A lone tryptophan marked one end of the binding site on XACb0070, a ribbon-helix-helix domain-containing protein. From there the site ran along two helices and the connection between them, mixing hydrophobic side chains with charged ones.

Target sequence: MGDATRWTVNVAPETDIEVRTYLAQRGMKKGDLSRFIEESVKWRLLDLTLAEARAGFDDLSVDELDSLIEEAVADARKQ

The starting binder had 68 residues in two helices: SEEIVYALRDFLRSAKPIAAAKEKRVDELEADENTSDDELFNAKKSYISTLRAMGSSWESLIAIKAAQ

Folding the sequences together gives this model.
């Protein structure tokens, strides 16, 4: 049973031609366009998610972490 | 609450070298022309999972400090 979601999108004519030419040169079959789009979107989304997950952590060091922890513990003890 | 702060610290200390190793693994797989798409995709997913766990722990530390 098919439980796929149907999308309707507009693409630039140049993009449409380039993708279809690429697939045709490799023996395009029924469903290859949909498969190509799904895989491309899957990878793009993964890479964007990775970039977001990396945000804010490149500058952390063990020493900065220890300083923050000592401040948090000291603040808790004063309460 | 002090125990929670120390547990979060210990996790972040152990996770940082793990995240670095996963980053290196992704870089190695990207450079290897024989890497399968599934292998690279899964390595990136594993790296993301580690980064997200670190982010959640960091956010928890910030929230504890803000509560004073």
């Amino acid at each position: 049973m098919g439980d796929a979601t149907r999308w309707t999108v507009n693409v630039a004519p140049e993009t449409d031609i380039e993708v279809r030419t690429y697939l045709a040169q490799r023996g395009m079959k029924k469903g290859d366009l949909s498969r190509f789009i799904e895989e491309s979107v899957k990878w793009r989304l993964l890479d964007l998610t990775l970039a977001e997950a990396r945000a804010g952590f490149d500058d952390l060091s063990v020493d900065e972490l220890d300083s923050l922890i000592e401040e948090a513990v000291a603040d808790a003890r004063k309460q | 609450s002090e125990e929670i702060v120390y547990a979060l610290r210990d996790f972040l200390r152990s996770a940082k070298p793990i995240a670095a190793a996963k980053e290196k693994r992704v870089d190695e797989l990207e450079a290897d022309e024989n890497t399968s798409d599934d292998e690279l995709f899964n390595a990136k997913k594993s790296y993301i999972s580690t980064l997200r766990a670190m982010g959640s722990s960091w956010e928890s530390l910030i929230a504890i400090k803000a509560a004073q």

All structures and binding effects here were computed, and confirming them would take experiments. Each mutant was compared with the parent sequence, the best design up to that point. Mutated positions belong to the binder, and the residues they touched belong to the target.

## Position 58

The first mutation was W to Y at position 58, where the tryptophan lay against F57, L60, L65 and L68. Assessed against the target, this mutant showed essentially no change in predicted affinity, and the parent sequence stood. Tyrosine kept the leucine contacts but lost F57, which suggested that the full indole ring was dispensable.

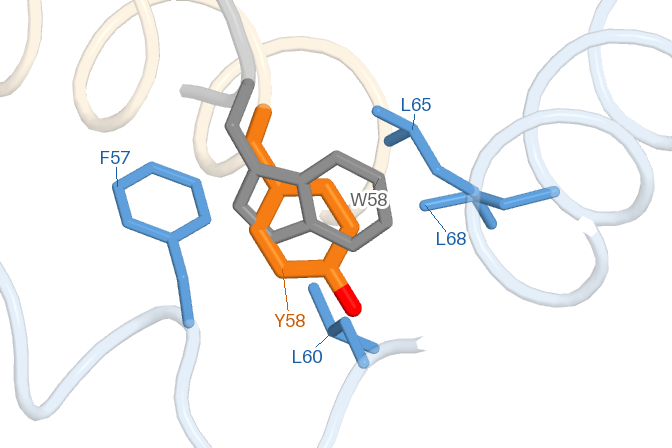
W to Y at position 58, with the old side chain gray, the new one orange and target F57, L60, L65 and L68 blue. The close-ups each come from a single predicted structure, whose polar contacts are dashed; the text counts only contacts that most of the models share.

## Positions 5 and 9

V to N at position 5 came with R to L at position 9. The valine had grazed I69, A72 and V73, and the arginine had rested on I69. For this pair, binding was expected to hold, and neither was kept. Asparagine found no lasting partner, while leucine reached L68 as well as I69. The effects may have cancelled, or both may have been small.

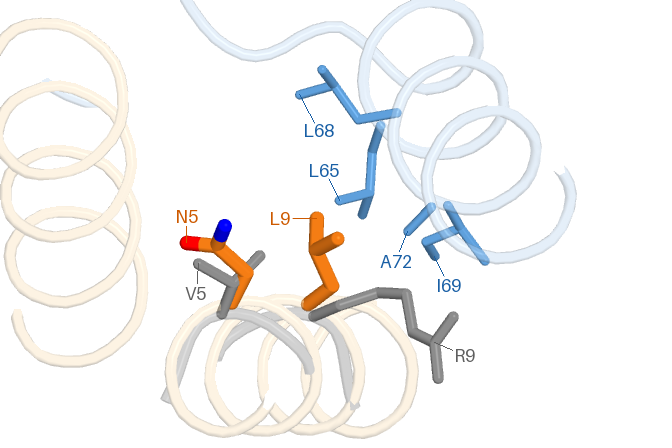
V to N at position 5 and R to L at position 9 near target L68, I69 and A72, with the old binder overlaid on the new pose.

## Positions 1 and 13

S to N at position 1 changed a residue that only brushed A76, and R to P at position 13 replaced the salt-bridge partner of D66. Introduced together, they were a predicted setback for binding and were dropped. The binder could no longer be placed reliably on the target. Proline lacks the backbone amide hydrogen a helix uses, making it the likelier cause.

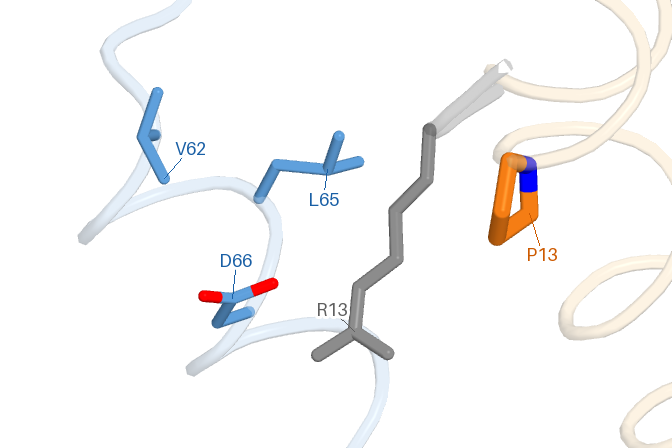
R to P at position 13, near target V62, L65 and D66.

## Positions 40 and 65

L to K at position 40 was paired with K to R at position 65. The leucine had sat against W43, the site's tryptophan; the lysine had touched L68 and formed salt bridges with E71 and D75. By the prediction, this pair probably impaired binding, and it was set aside. No dependable bound structure emerged. Putting a charge at a hydrophobic contact seemed more disruptive than exchanging basic residues, though neither was tested alone.

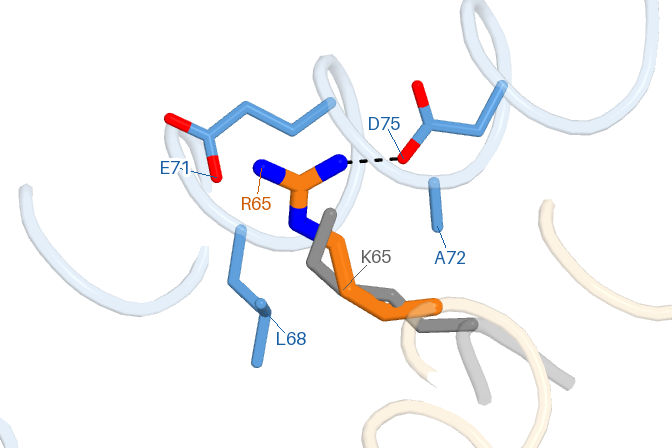
K to R at position 65, near target L68, E71, A72 and D75.

## Position 40

L to F at position 40 changed only the leucine beside W43. It rendered the binder far less potent in predicted binding, so leucine stayed. With the bound arrangement uncertain, contacts could not explain the loss. Hydrophobicity alone was apparently insufficient, and the branched shape of leucine may have mattered.

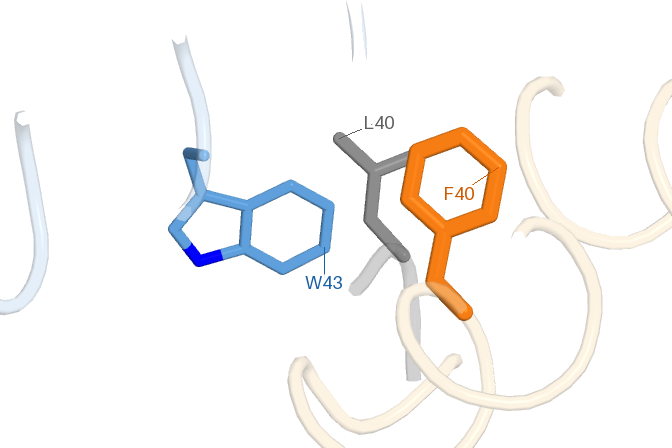
L to F at position 40, beside target W43.

## Position 9

R to A at position 9 shortened the side chain lying on I69. When it came to this mutation, predicted binding got better, and the mutant became the parent sequence. Alanine only skimmed I69 and V73, but its neighbours changed partners: binder L12 moved from target L65 to I69, binder V5 met A76, and binder K16 met L65. Polar links from binder R13 to D66 and binder K16 to the L60 backbone disappeared. A side chain smaller than arginine or leucine may have let the first helix settle more favorably.

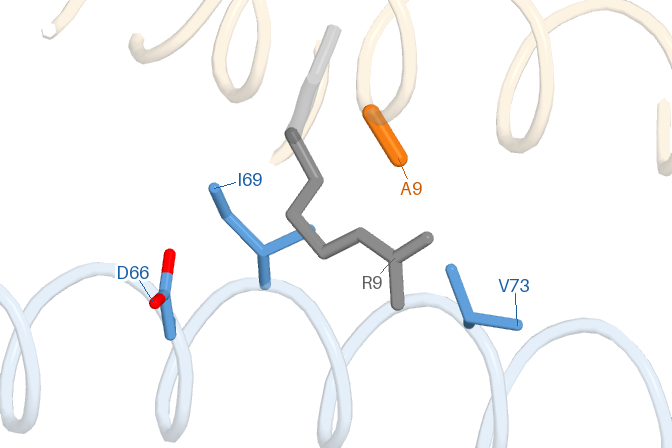
R to A at position 9, near target D66, I69 and V73.

## Positions 48 and 58

I to L at position 48 accompanied W to L at position 58. The isoleucine had touched L46, T49 and L50, and the tryptophan by now lay on L65 and L68. This mutant showed a gain in computed affinity, and both mutations were carried forward. Binder L48 retained T49 and L50, binder L58 retained L65, and binder L51 gained F57. Removing the bulky indole may have helped neighbouring side chains fit, but this comparison could not divide the credit.

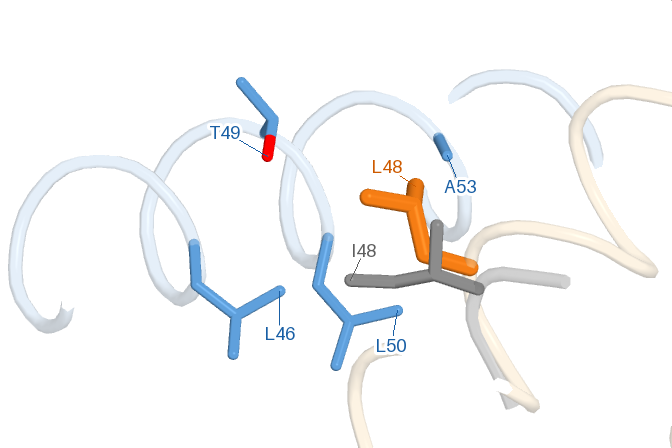
I to L at position 48, near target L46, T49, L50 and A53.

## Positions 41 and 51

F to V at position 41 was combined with L to I at position 51. The phenylalanine had spanned K42, W43 and L46, and the leucine A53, R54 and F57. Binding was expected to fall steeply, and the parent sequence was retained. Valine held only W43, and isoleucine lost F57. Both branch close to the backbone and suit helices less well than leucine, so either could have contributed.

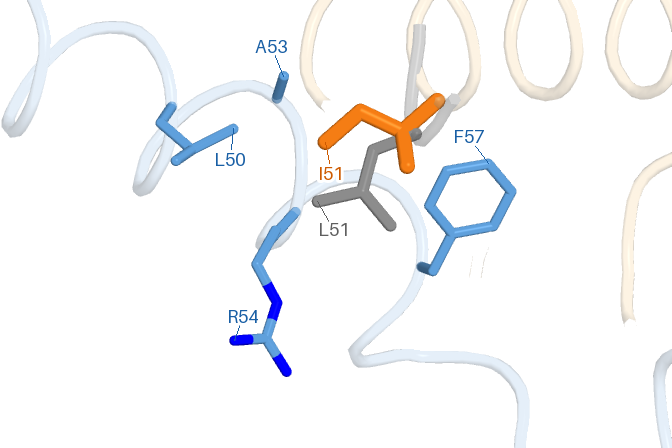
L to I at position 51, near target L50, A53, R54 and F57.

## Positions 37 and 52

D to F at position 37 and R to N at position 52 altered residues in glancing contact with W43 and T49, respectively. In this binder they were a modelled setback for binding and went no further. Phenylalanine settled against W43, while asparagine scarcely reached A53. These contacts did not explain the decline, although asparagine's low helix propensity might have played a part.

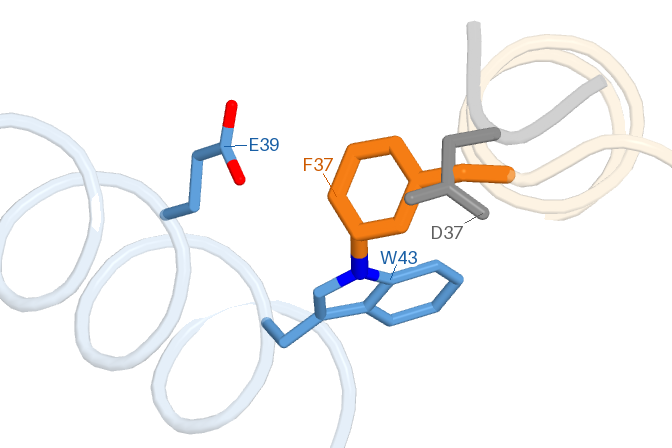
D to F at position 37, near target E39 and W43.

## Positions 37 and 44

D to Y at position 37, at the fringe of W43, came with K to Y at position 44, where lysine had lain across L46 and L50 and paired with D47. The computation indicated that these probably impaired binding severely, and neither was adopted. Binder Y37 touched E39 and hydrogen-bonded to W43, and binder Y44 covered W43, L46 and L50. The added packing may not have repaid the lost salt bridge, or the accompanying separation of binder L51 from F57.

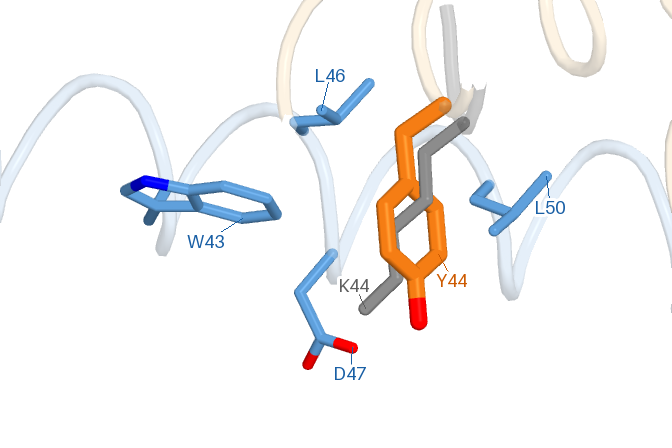
K to Y at position 44, near target W43, L46, D47 and L50.

## Positions 23 and 51

E to W at position 23 replaced the salt-bridge partner of R54, and L to W at position 51 replaced the leucine on A53, R54 and F57. Together they made the binder much less potent in modelled binding and were discarded. Binder W23 lay on L50 and R54, while binder W51 touched A53 and F57 and hydrogen-bonded to the A53 backbone. Lost charge pairing or excess bulk could have outweighed those contacts.

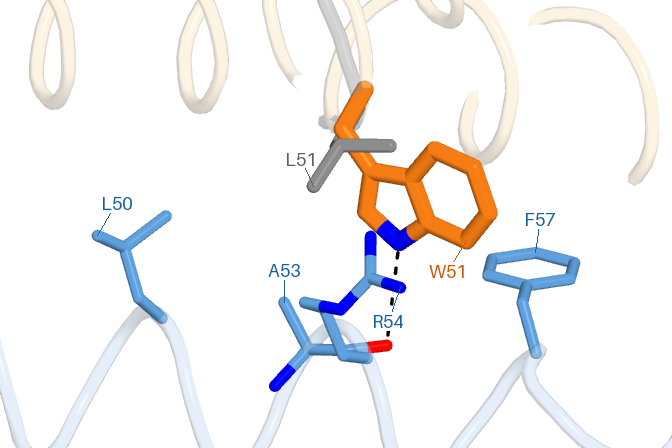
L to W at position 51, near target L50, A53, R54 and F57.

## Positions 13 and 51

R to L at position 13 was tried with L to Y at position 51. In this parent sequence the arginine paired with E70, and the leucine still met A53, R54 and F57. Here predicted binding got far worse, and both were left behind. No trustworthy placement of the binder resulted, so blaming the missing salt bridge or the larger ring remained conjecture.

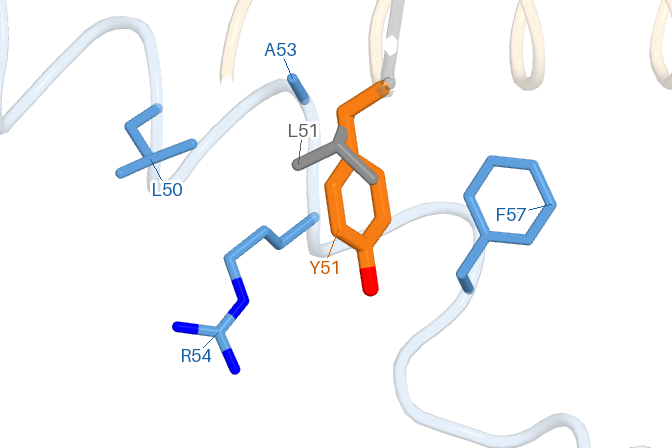
L to Y at position 51, near target L50, A53, R54 and F57.

## Positions 6 and 38

Y to E at position 6 removed a ring lying on V73 and R77, while D to E at position 38 lengthened a residue with no regular partner. The mutant showed about the same predicted affinity and was not taken forward. Binder E6 formed a salt bridge with R77, and binder E38 remained unengaged. Charge pairing seemed able to substitute for aromatic packing at this edge.

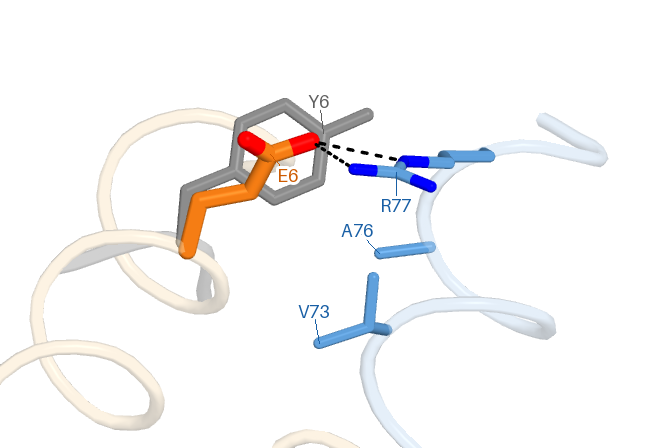
Y to E at position 6, near target V73, A76 and R77.

## Positions 16 and 65

K to M at position 16 came with K to L at position 65. The first lysine had touched target L65 and paired with D66; the second had paired with E71 and D75. For this mutant, binding was expected to rise, and it became the parent sequence. Methionine stayed on target L65, while the new leucine nestled against L68, E71, A72 and D75. Exposed salt bridges often contribute little because water competes for the charges, so hydrophobic burial plausibly paid better. Neither mutation was tested separately.

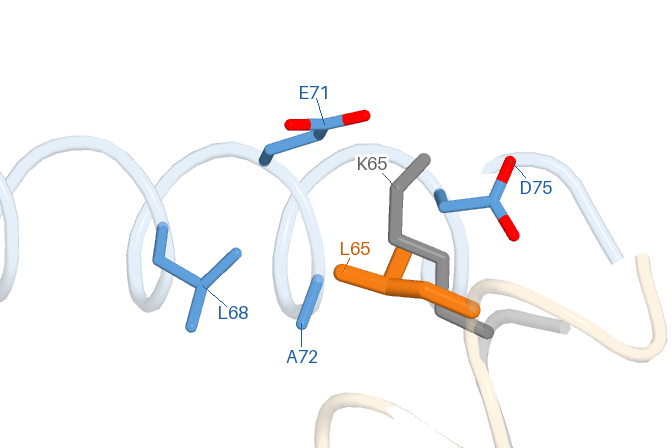
K to L at binder position 65, near target L68, E71, A72 and D75.

## Position 51

L to G at position 51 deleted the side chain facing A53, R54 and F57. Introduced alone, it was a large setback for predicted binding, and leucine was retained. Glycine made only faint contact with F57, and binder R13 lost its salt bridge to E70. This isolated the importance of position 51, probably for both packing and helix stability.

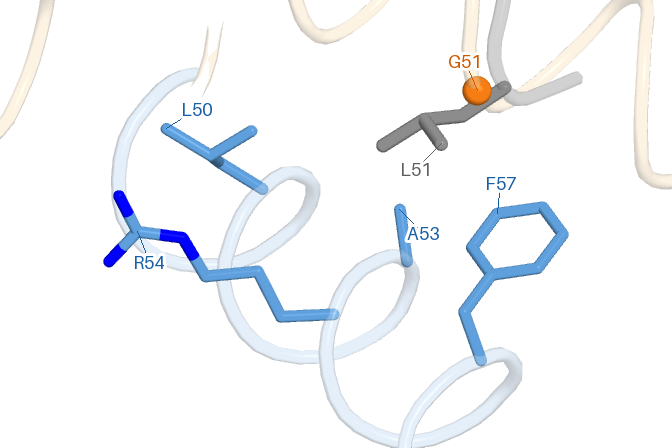
L to G at position 51, near target L50, A53, R54 and F57.

## Positions 13 and 58

R to K at position 13 was joined by L to W at position 58. The arginine had lain along I69 and paired with E70, and the leucine had touched target L65 and L68. As modelled, the combination probably impaired binding, and the parent sequence stood. Lysine kept the salt bridge and tryptophan added L60, but binder I62 lost L68. The indole may have displaced neighbouring packing, though the lysine could have shared the blame.

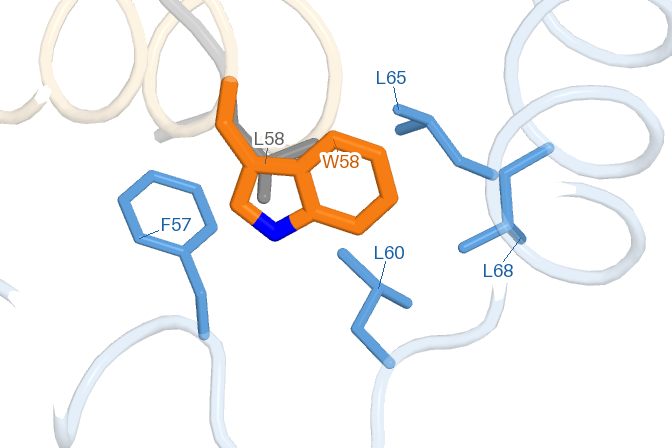
L to W at position 58, near target F57, L60, L65 and L68.

## Position 48

L to I at position 48 restored the starting residue where leucine had met T49 and L50. It left the binder neither clearly more nor less potent in predicted binding, so leucine remained. Isoleucine regained L46, while binder Y47 lost its packing against R54. Either isomer seemed to serve, pointing to position 58 as the likelier source of the earlier joint gain.

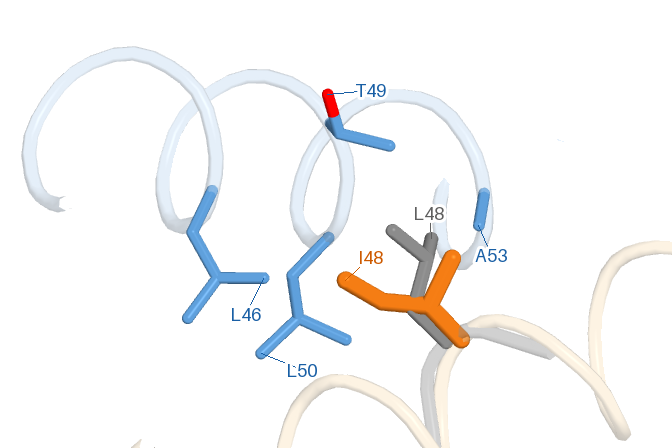
L to I at position 48, near target L46, T49, L50 and A53.

## Positions 51 and 65

L to E at position 51 and L to V at position 65 replaced leucines that had touched A53, R54 and F57, and L68, E71, A72 and D75, respectively. With this pair, computed binding got much worse, and neither was kept. Glutamate hardly engaged its neighbours, even the positively charged R54, and valine held only A72. Binder L58 and I62 also lost L68. Thinner hydrophobic packing at both sites was the likely cause.

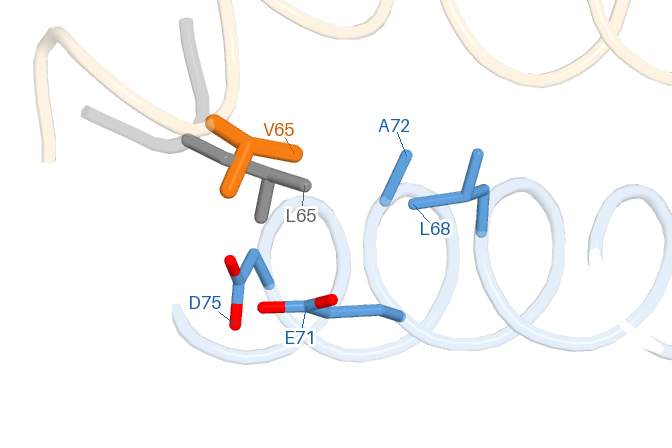
L to V at binder position 65, near target L68, E71, A72 and D75.

## What the predictions favored

The best design overall was: SEEIVYALADFLRSAMPIAAAKEKRVDELEADENTSDDELFNAKKSYLSTLRAMGSSLESLIAILAAQ

It carried A9, M16, L48, L58 and L65, and its predicted binding was far better than that of the start, with a confidently modelled interface.

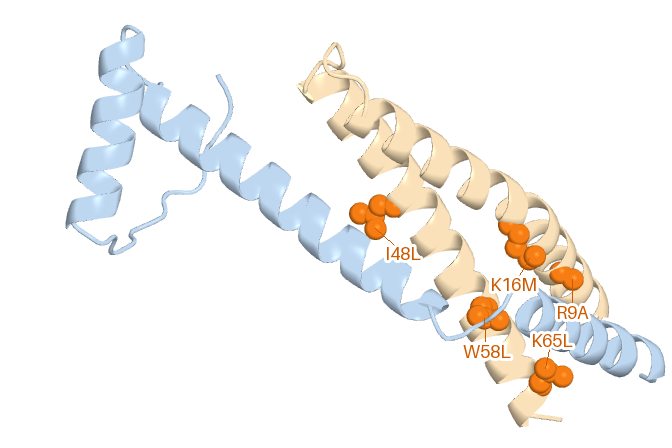
The final complex, with the target pale blue, the binder pale orange and side chains differing from the start as orange spheres.

The predictions favored a stripe of mostly medium-sized hydrophobic side chains along the binder's second helix. Single mutations made the clearest case for leucine at position 40, against W43, and at position 51, against A53, R54 and F57. Paired mutations supported phenylalanine at position 41 and leucines at positions 58 and 65, the latter two facing the helix bearing target L68. Position 48 accepted leucine or isoleucine.

On the first helix, the preference was for a small alanine at position 9 and, less certainly, methionine at position 16. The best design also kept salt bridges from binder R13, E23 and K44 to target E70, R54 and D47, respectively, although none was tested alone.

The predictions argued against proline or glycine at the helical positions tried, and against aromatic replacements for well-fitted leucines. Larger rings often added contacts in mutants that fared worse, so this target appeared to reward a close fit over sheer bulk.